# Fitting an antibody to the helical face of a plasmid stabilization protein

This site asks a binder to cover exposed hydrophobic side chains on helices that also bear many charged ones. Burying the former usually pays, while burying the latter without a partner is costly. The target is a plasmid stabilization system protein from Planctomycetota, and the binder is an antibody Fv.

Target: MLQPIFTGPARRDLGAIWKHIAADSAEAADRFVDEVDRRIHLLCAQPTQGERDHRVGGCRRVLIGRYLLFYEQAGRELRILRLYHSARRIEKMRLRPDDSP

Starting binder: VH: QVQLVQSGAEVVKPGASVKVSCKASGYTTFNVYMHWVRQAPGQGLEWIGSIDAFNGETNYAQKFQGRATLTVDTSISTAYMELSRLRSDDTAVYYCTRNRNGFHYGLYVWGKGTTVTVSS VL: DIVMTQTPLSLSVTPGQPASISCKSSQSLLNDTGMDALSWYLQKPGQSPQSLIYKGSYRYSGVPDRFSGSGSGTDFTLKISRVEAEDVGVYYCGQSIRNLTTFGSGTKVEIK

Predicted starting complex, target first:
Amino acid sequence: MLQPIFTGPARRDLGAIWKHIAADSAEAADRFVDEVDRRIHLLCAQPTQGERDHRVGGCRRVLIGRYLLFYEQAGRELRILRLYHSARRIEKMRLRPDDSP
Amino acid sequence: QVQLVQSGAEVVKPGASVKVSCKASGYTTFNVYMHWVRQAPGQGLEWIGSIDAFNGETNYAQKFQGRATLTVDTSISTAYMELSRLRSDDTAVYYCTRNRNGFHYGLYVWGKGTTVTVSS
Amino acid sequence: DIVMTQTPLSLSVTPGQPASISCKSSQSLLNDTGMDALSWYLQKPGQSPQSLIYKGSYRYSGVPDRFSGSGSGTDFTLKISRVEAEDVGVYYCGQSIRNLTTFGSGTKVEIK
């Protein structure tokens, strides 16, 4: 079992998504975060489930509701990189912090 | 739905230790912290510490540093709180409680409590 | 440590009348996700605490809408618009910044 690590940007993404959904329903926002957490648990057991993202070697993505969760395996860690709305243009996304390898 | 099931009441003598268990039903998610909170008779809630339910990383309130030990056994989804060198003023109900998920750190699910009585 | 100052220590309320409880923290409770790490709990007589409000102002599912939380940063308020008999008990605010928790001293709410 890999250990999940949220990057700073991923935590901020999730916070913004929570606020967006909670504008209509805090309960729905919490259910979405519960689903994100559930899916990350599955990825920690089977990290190759996600579709490969050709822009960064080792980076993968999964669809969760209307959002793509981007992640990578780094040793014993599953690093959650970003969460972006699935309609957002992928080629303009920043998947890693500017100061990350 | 997650439920927290605590071990039964304990009567112990001053100077001894007590170990209370808290078993989570349901799956354990990452960035979930098991917290321990006590309440002496007629008193308010007092936080003892927290432990990461997956990697065992701990935080303790200053008052309990060196006396409280929090552990987890992930194979049976069980957290433990051990309190040593007990005094009569450690008589309290001890609750386990946890946050909802990796984004929600407020205390969400509460155990029913374990009464620990310290008497000579 | 973050100190939580809760006032008043007790309230005696005529049924159907409003109640208001203040909670002040020694430090800002705005966390790294831009949300206040402040919750409100109710402990009814003989029961475990139950969670009412999280992130400063959001009700848990099943909590009546007569309960509302407000405030941000260091100053927070819990209001009960019309107190009912089932609302009696001790109310606590609690902070959860950086995975640490500190409670207020509690406010006992009684019906007179």
């Amino acid at each position: 079992m890999l250990q999940p690590i949220f990057t700073g940007p991923a935590r901020r993404d999730l916070g913004a998504i929570w606020k967006h959904i909670a504008a209509d329903s805090a309960e729905a926002a919490d259910r979405f975060v519960d689903e994100v957490d559930r899916r990350i648990h599955l990825l920690c057991a089977q990290p190759t489930q996600g579709e490969r993202d050709h822009r960064v070697g080792g980076c993968r993505r999964v669809l969760i509701g209307r959002y793509l969760l981007f992640y990578e395996q780094a040793g014993r860690e599953l690093r959650i990189l970003r969460l972006y709305h699935s309609a957002r243009r992928i080629e303009k996304m920043r998947l890693r912090p500017d100061d990350s390898p | 739905q997650v439920q927290l099931v605590q071990s039964g009441a304990e009567v112990v003598k001053p100077g001894a230790s007590v170990k209370v268990s808290c078993k989570a039903s349901g799956y354990t998610t990452f960035n979930v912290y098991m917290h321990w909170v006590r309440q002496a008779p007629g008193q308010g809630l007092e936080w003892i510490g927290s432990i990461d339910a997956f990697n065992g990383e701990t935080n303790y309130a200053q008052k309990f540093q060196g006396r409280a030990t929090l552990t987890v056994d992930t194979s049976i989804s069980t957290a433990y709180m051990e309190l040593s060198r007990l005094r009569s003023d450690d008589t309290a109900v001890y609750y386990c409680t946890r946050n909802r998920n990796g984004f929600h750190y407020g205390l969400y699910v509460w155990g029913k409590g374990t009464t620990v009585t310290v008497s000579s | 440590d973050i100190v939580m100052t809760q006032t008043p220590l007790s309230l005696s309320v005529t049924p159907g009348q409003p109640a208001s409880i203040s909670c002040k923290s020694s430090q800002s409770l705005l966390n790294d996700t831009g949300m206040d790490a402040l919750s409100w709990y109710l402990q009814k007589p003989g029961q475990s605490p139950q969670s009412l409000i999280y992130k400063g102002s959001y009700r848990y599912s099943g909590v009546p809408d007569r309960f509302s939380g407000s405030g941000s940063g260091t100053d927070f308020t819990l209001k009960i618009s019309r107190v009912e008999a089932e609302d009696v008990g001790v109310y606590y605010c609690g902070q959860s910044i950086r995975n640490l928790t500190t409670f207020g001293s509690g406010t006992k709410v009684e019906i007179k």

Nothing here has been measured, and every structure and outcome is a computed prediction. Numbering runs sequentially along each chain. Binder residues are marked VH or VL, and unmarked residues belong to the target. Each variant is built on, and compared with, the best design so far, called the incumbent.

## 1. VH position 30

VH Phe30, in CDR-H1, packs against Pro4, Ile40, His41 and Cys44. Isoleucine in its place is predicted to leave binding about as potent as before, so the incumbent stays. Of those partners, isoleucine keeps only His41, while CDR-H3 contacts rearrange. The ring's broader reach seems dispensable at this stage.

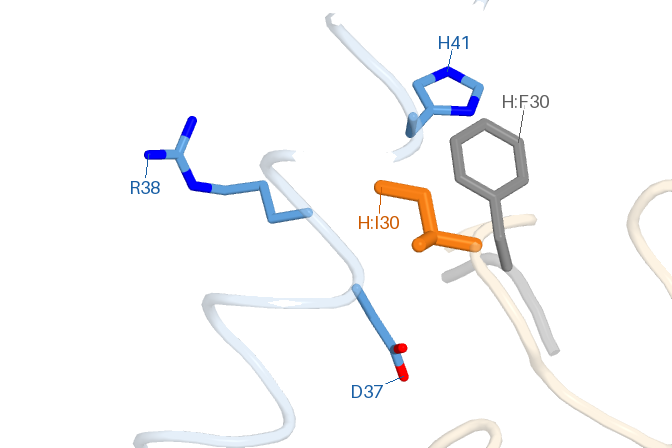
Isoleucine in place of VH Phe30 near Asp37, Arg38 and His41, with the old binder overlaid on the new pose (old side chain gray, new orange, target residues blue). Here and below, any dashes link polar atoms that lie close in one sampled model; the text goes by what most predictions agree on, which may be fewer bonds.

## 2. VH 103 with VL 33 and 35

This variant has methionine in place of VH Phe103, tyrosine in place of VL Thr33 and leucine in place of VL Met35. In CDR-H3, the phenylalanine contacts Leu14, Gly15, Trp18 and Val33. In CDR-L1, the threonine grazes Arg11 and Gly15, and the methionine rests on Trp18 and Lys19.

Together the mutations boost predicted binding, and the variant becomes the incumbent. VH Met103 keeps Leu14, Trp18 and Val33, VL Leu35 keeps both partners, and VL Tyr33 packs against Arg11 and Leu14. Fuller cover of this hydrophobic patch may explain the gain, though no single mutation can be credited.

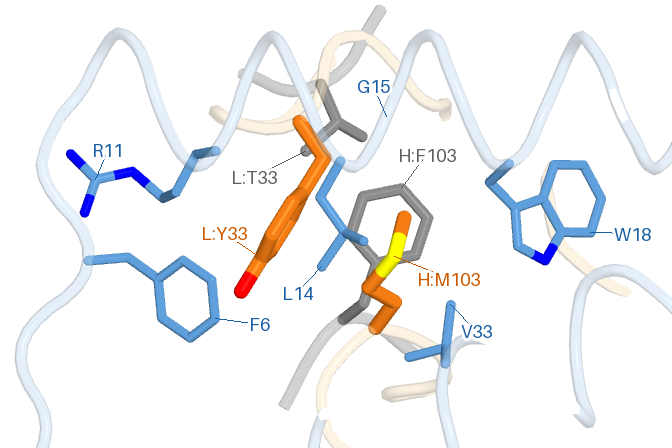
Methionine in place of VH Phe103 and tyrosine in place of VL Thr33, with Phe6, Arg11, Leu14, Gly15, Trp18 and Val33.

## 3. VH position 101

VH Asn101, in CDR-H3, packs against Val33 and Asp34 and hydrogen-bonds to Asp34 and the Asp30 backbone. With aspartate in its place, the modelled complex seems more loosely bound, and the incumbent stands. The shape hardly changes, but a hydrogen-bond donor becomes a negative charge beside Asp34 and Asp37, which probably repel it.

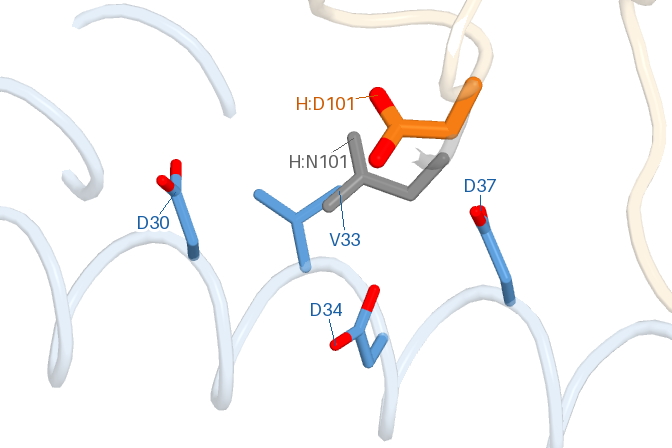
Aspartate in place of VH Asn101, with Asp30, Val33, Asp34 and Asp37.

## 4. VH position 100

VH Arg100, in CDR-H3, forms salt bridges with Glu27 and Asp34 and leans on Asp30. If glycine takes its place, the target is expected to find an essentially unchanged partner, so arginine stays. Glycine makes no lasting contact. Exposed salt bridges may be worth little once the cost of displacing water is paid.

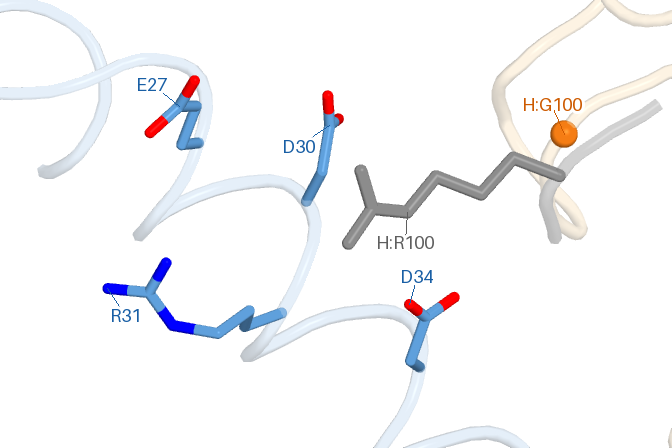
Glycine in place of VH Arg100, with Glu27, Asp30, Arg31 and Asp34.

## 5. VH 31 and 54 with VL 54

Here we examine tryptophan in place of VH Asn31, isoleucine in place of VH Phe54 and phenylalanine in place of VL Tyr54. The asparagine hydrogen-bonds to Asp37, and the CDR-H2 phenylalanine touches Met1 and His41. The framework tyrosine packs on Trp18 and Asp30 and hydrogen-bonds to the latter.

Predicted binding is diminished, and the variant is dropped. VH Trp31 reaches Pro4, Phe6 and Asp37, VH Ile54 loses contact, and VL Phe54 keeps its packing. Both hydrogen bonds to the aspartates vanish, a plausible cost that cannot be separated from the other changes.

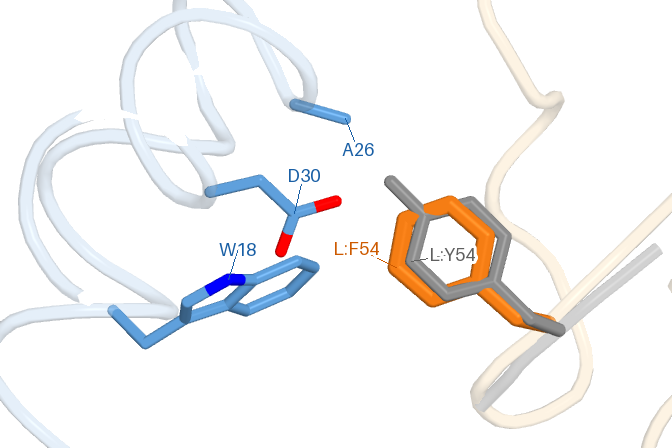
Phenylalanine in place of VL Tyr54, with Trp18, Ala26 and Asp30.

## 6. VH position 101

Next comes glutamate in place of VH Asn101, the donor to Asp30 and Asp34. The thing to know is that it weakens the predicted interaction, so asparagine remains. The longer acid still sits near Asp34 and loses the hydrogen bonds. As with aspartate, like charges are the probable trouble.

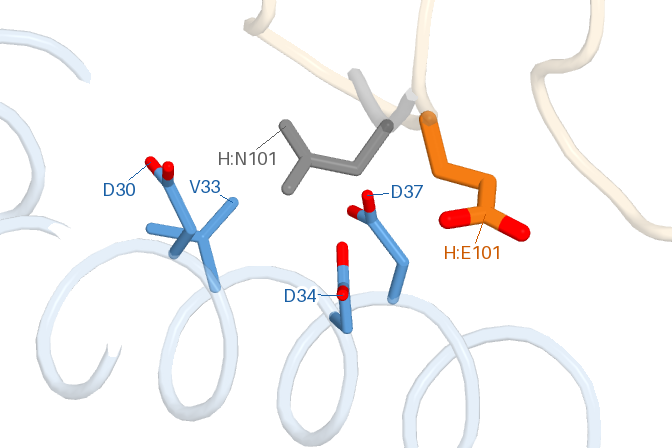
Glutamate in place of VH Asn101, with Asp30, Val33, Asp34 and Asp37.

## 7. VL 32, 35 and 58

Serine in place of VL Asp32 removes a salt bridge to Arg11. It comes with aspartate in place of VL Leu35, which contacts Trp18 and Lys19, and histidine in place of VL Tyr58, a CDR-L2 neighbor of Trp18.

The model suggests these render binding far less potent, and the incumbent stays. No reliable pose emerges, so the new contacts are unknown. Polar groups may suit Trp18 poorly, but the lost salt bridge could also matter.

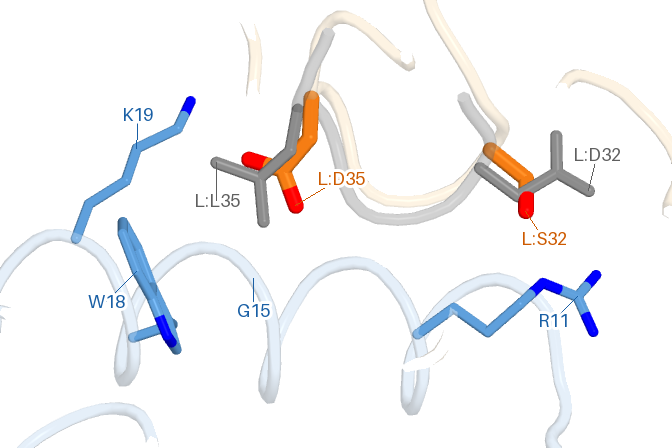
Aspartate in place of VL Leu35 and serine in place of VL Asp32, overlaid on the earlier pose with Arg11, Gly15, Trp18 and Lys19.

## 8. VH position 29

VH Thr29, in CDR-H1, only brushes Asp37, Arg38 and His41. In this binder, tyrosine in its place does little to alter predicted binding and is not kept. The ring packs against Asp37 and Arg38, but covering charged surface apparently earns little.

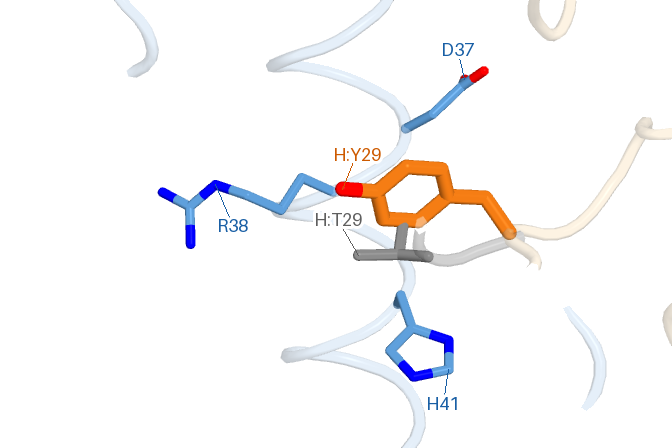
Tyrosine in place of VH Thr29, with Asp37, Arg38 and His41.

## 9. VH 30 with VL 32 and 58

This variant puts glutamate in place of VH Phe30, now against Pro4, Asp37, Ile40 and His41. Glycines take the place of VL Asp32 and VL Tyr58, the partners of Arg11 and Trp18.

The modelled complex seems far more loosely bound, and the variant is discarded. Its pose is too uncertain to read. Losing two rings and a salt bridge while adding an acid near Asp37 offers several possible causes.

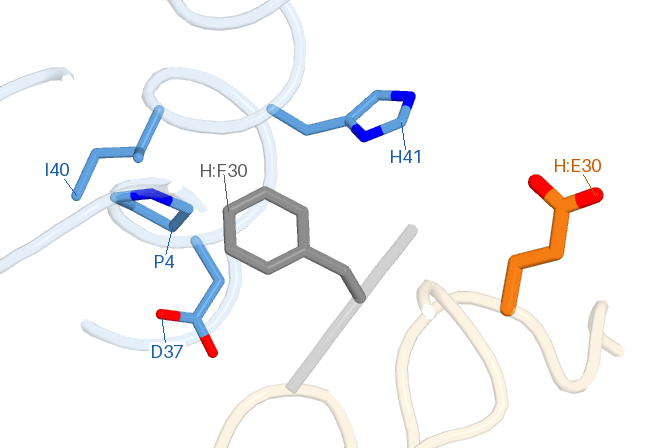
Glutamate in place of VH Phe30, overlaid on the earlier pose with Pro4, Asp37, Ile40 and His41.

## 10. VH position 100

If serine is engineered in place of VH Arg100, which bridges Glu27 and Asp34, the target is expected to find a looser partner. The incumbent holds. Serine scarcely reaches Asp34, and neighboring VH Asn101 trades its bonds to Asp34 and the Asp30 backbone for a different one to Asp30. Since glycine is tolerated, this disturbance seems a likelier cause than the lost charge alone.

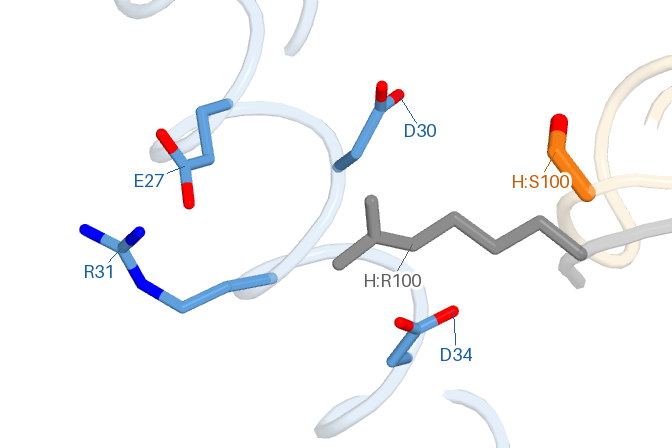
Serine in place of VH Arg100, with Glu27, Asp30, Arg31 and Asp34.

## 11. VH position 30

Here we examine tyrosine in place of VH Phe30, against Pro4, Asp37, Ile40 and His41. Predicted binding is enhanced, giving a new incumbent. Tyrosine keeps that packing, and a backbone hydrogen bond links it to His41. That bond may explain the gain, although how the added hydroxyl promotes it is unclear.

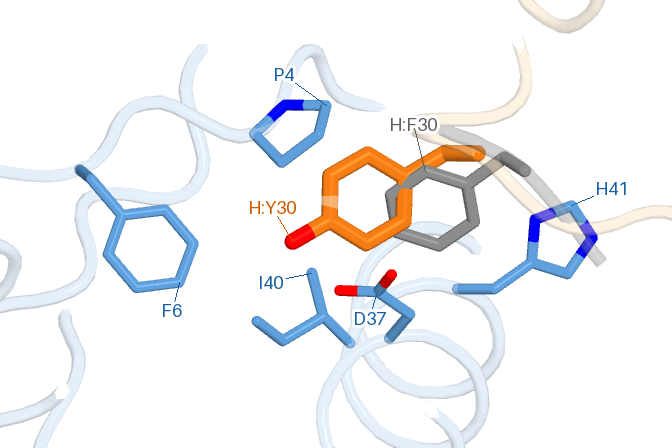
Tyrosine in place of VH Phe30, with Pro4, Phe6, Asp37, Ile40 and His41.

## 12. VH 100 with VL 33 and 61

Lysine goes in place of VH Arg100, the partner of Glu27 and Asp34. Proline replaces VL Tyr33, which covers Arg11 and Leu14, and tryptophan replaces VL Ser61, at the edge of Glu27.

The combination greatly weakens the predicted interaction and is dropped. Lysine pairs with Asp30 instead, proline contacts only Gly15, and tryptophan still just grazes Glu27. VH Tyr30 also slips off Pro4, Ile40 and His41, so lost packing at both ends of the interface may be responsible.

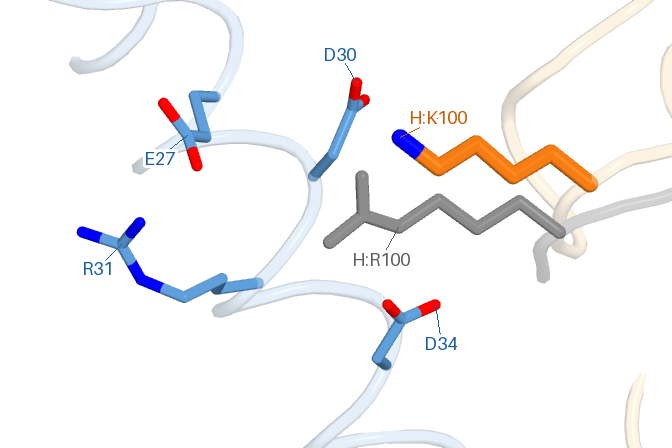
Lysine in place of VH Arg100, with Glu27, Asp30, Arg31 and Asp34.

## 13. VH 30 and 101 with VL 58

This variant has tryptophan in place of VH Tyr30, valine in place of VH Asn101 and isoleucine in place of VL Tyr58. The originals engage, respectively, the patch around His41, the Asp30 and Asp34 pair, and Trp18 with Ala26.

The mutations are predicted to render binding far less potent, so the incumbent stays. The pose changes: tryptophan and isoleucine find no stable contact, and valine lies against Asp37. Valine's side chain cannot donate hydrogen bonds, which may contribute, but the blame cannot be divided.

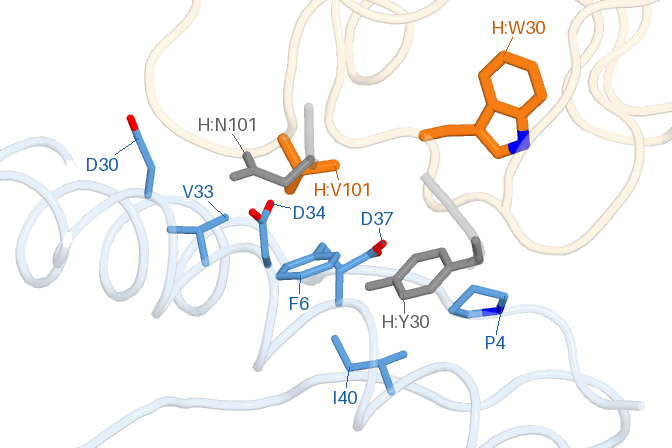
Valine in place of VH Asn101 and tryptophan in place of VH Tyr30, with Pro4, Phe6, Asp30, Val33, Asp34, Asp37 and Ile40.

## 14. VH position 102

VH Gly102, in CDR-H3, offers only a backbone hydrogen bond to Asp37. In this binder, leucine in its place boosts predicted binding and joins the incumbent. The bond survives, and the new side chain packs against Phe6, Val33 and Asp37. It probably fills hydrophobic space that glycine leaves empty, outweighing the loss of VH Tyr30's contact with Ile40.

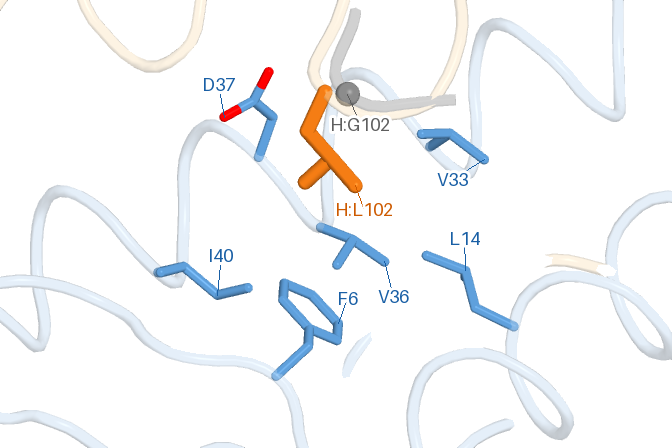
Leucine in place of VH Gly102, with Phe6, Leu14, Val33, Val36, Asp37 and Ile40.

## 15. VL position 98

VL Arg98, in CDR-L3, has no consistent contact with the target. With asparagine in its place, the modelled complex seems about as tightly bound, and arginine stays. Asparagine makes no steady contact either, so the position appears to lie outside the interface.

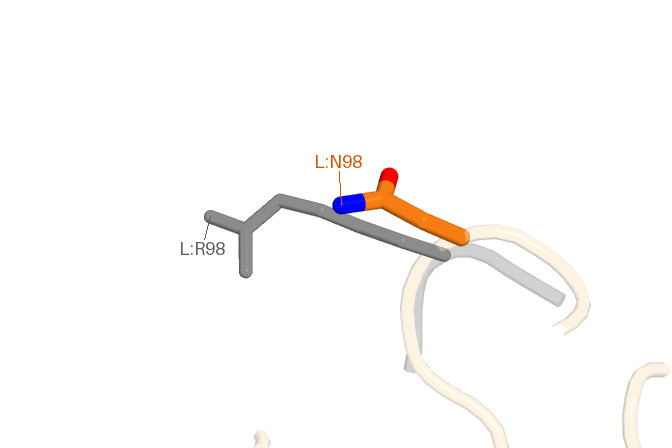
Asparagine in place of VL Arg98, with no target residue near enough to draw.

## What this target wants

The best design is variant 14, carrying VH Tyr30, Leu102 and Met103 with VL Tyr33 and Leu35. It is predicted to bind far better than the start, with a confidently modelled interface.

Final binder: VH: QVQLVQSGAEVVKPGASVKVSCKASGYTTYNVYMHWVRQAPGQGLEWIGSIDAFNGETNYAQKFQGRATLTVDTSISTAYMELSRLRSDDTAVYYCTRNRNLMHYGLYVWGKGTTVTVSS VL: DIVMTQTPLSLSVTPGQPASISCKSSQSLLNDYGLDALSWYLQKPGQSPQSLIYKGSYRYSGVPDRFSGSGSGTDFTLKISRVEAEDVGVYYCGQSIRNLTTFGSGTKVEIK

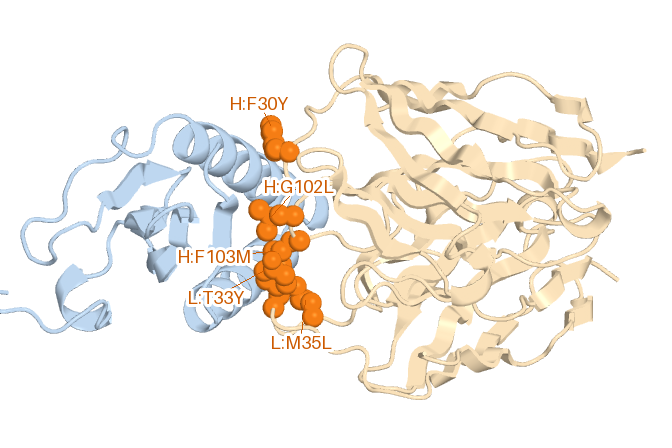
The final complex, with the target pale blue, the binder pale orange and side chains that differ from the start as orange spheres.

The predictions favor hydrophobic side chains at VH 102 and 103, covering Phe6, Leu14, Trp18 and Val33, and tyrosine at VH 30 against His41. They also favor VL Tyr33 over Arg11 and Leu14, with VL Leu35, Tyr54 and Tyr58 around Trp18, although these positions and VH 103 are tested only in combinations.

Along the acidic stripe of Asp30, Asp34 and Asp37, they favor hydrogen-bond donors: most clearly VH Asn101, and probably VH Asn31 and VL Tyr54. Arginine suits VH 100, though glycine does about as well. The changes to avoid are acids at VH 101, serine at VH 100, and combinations that strip away several contacts at once. The mutations tried at VH 29 and VL 98 bring no predicted benefit.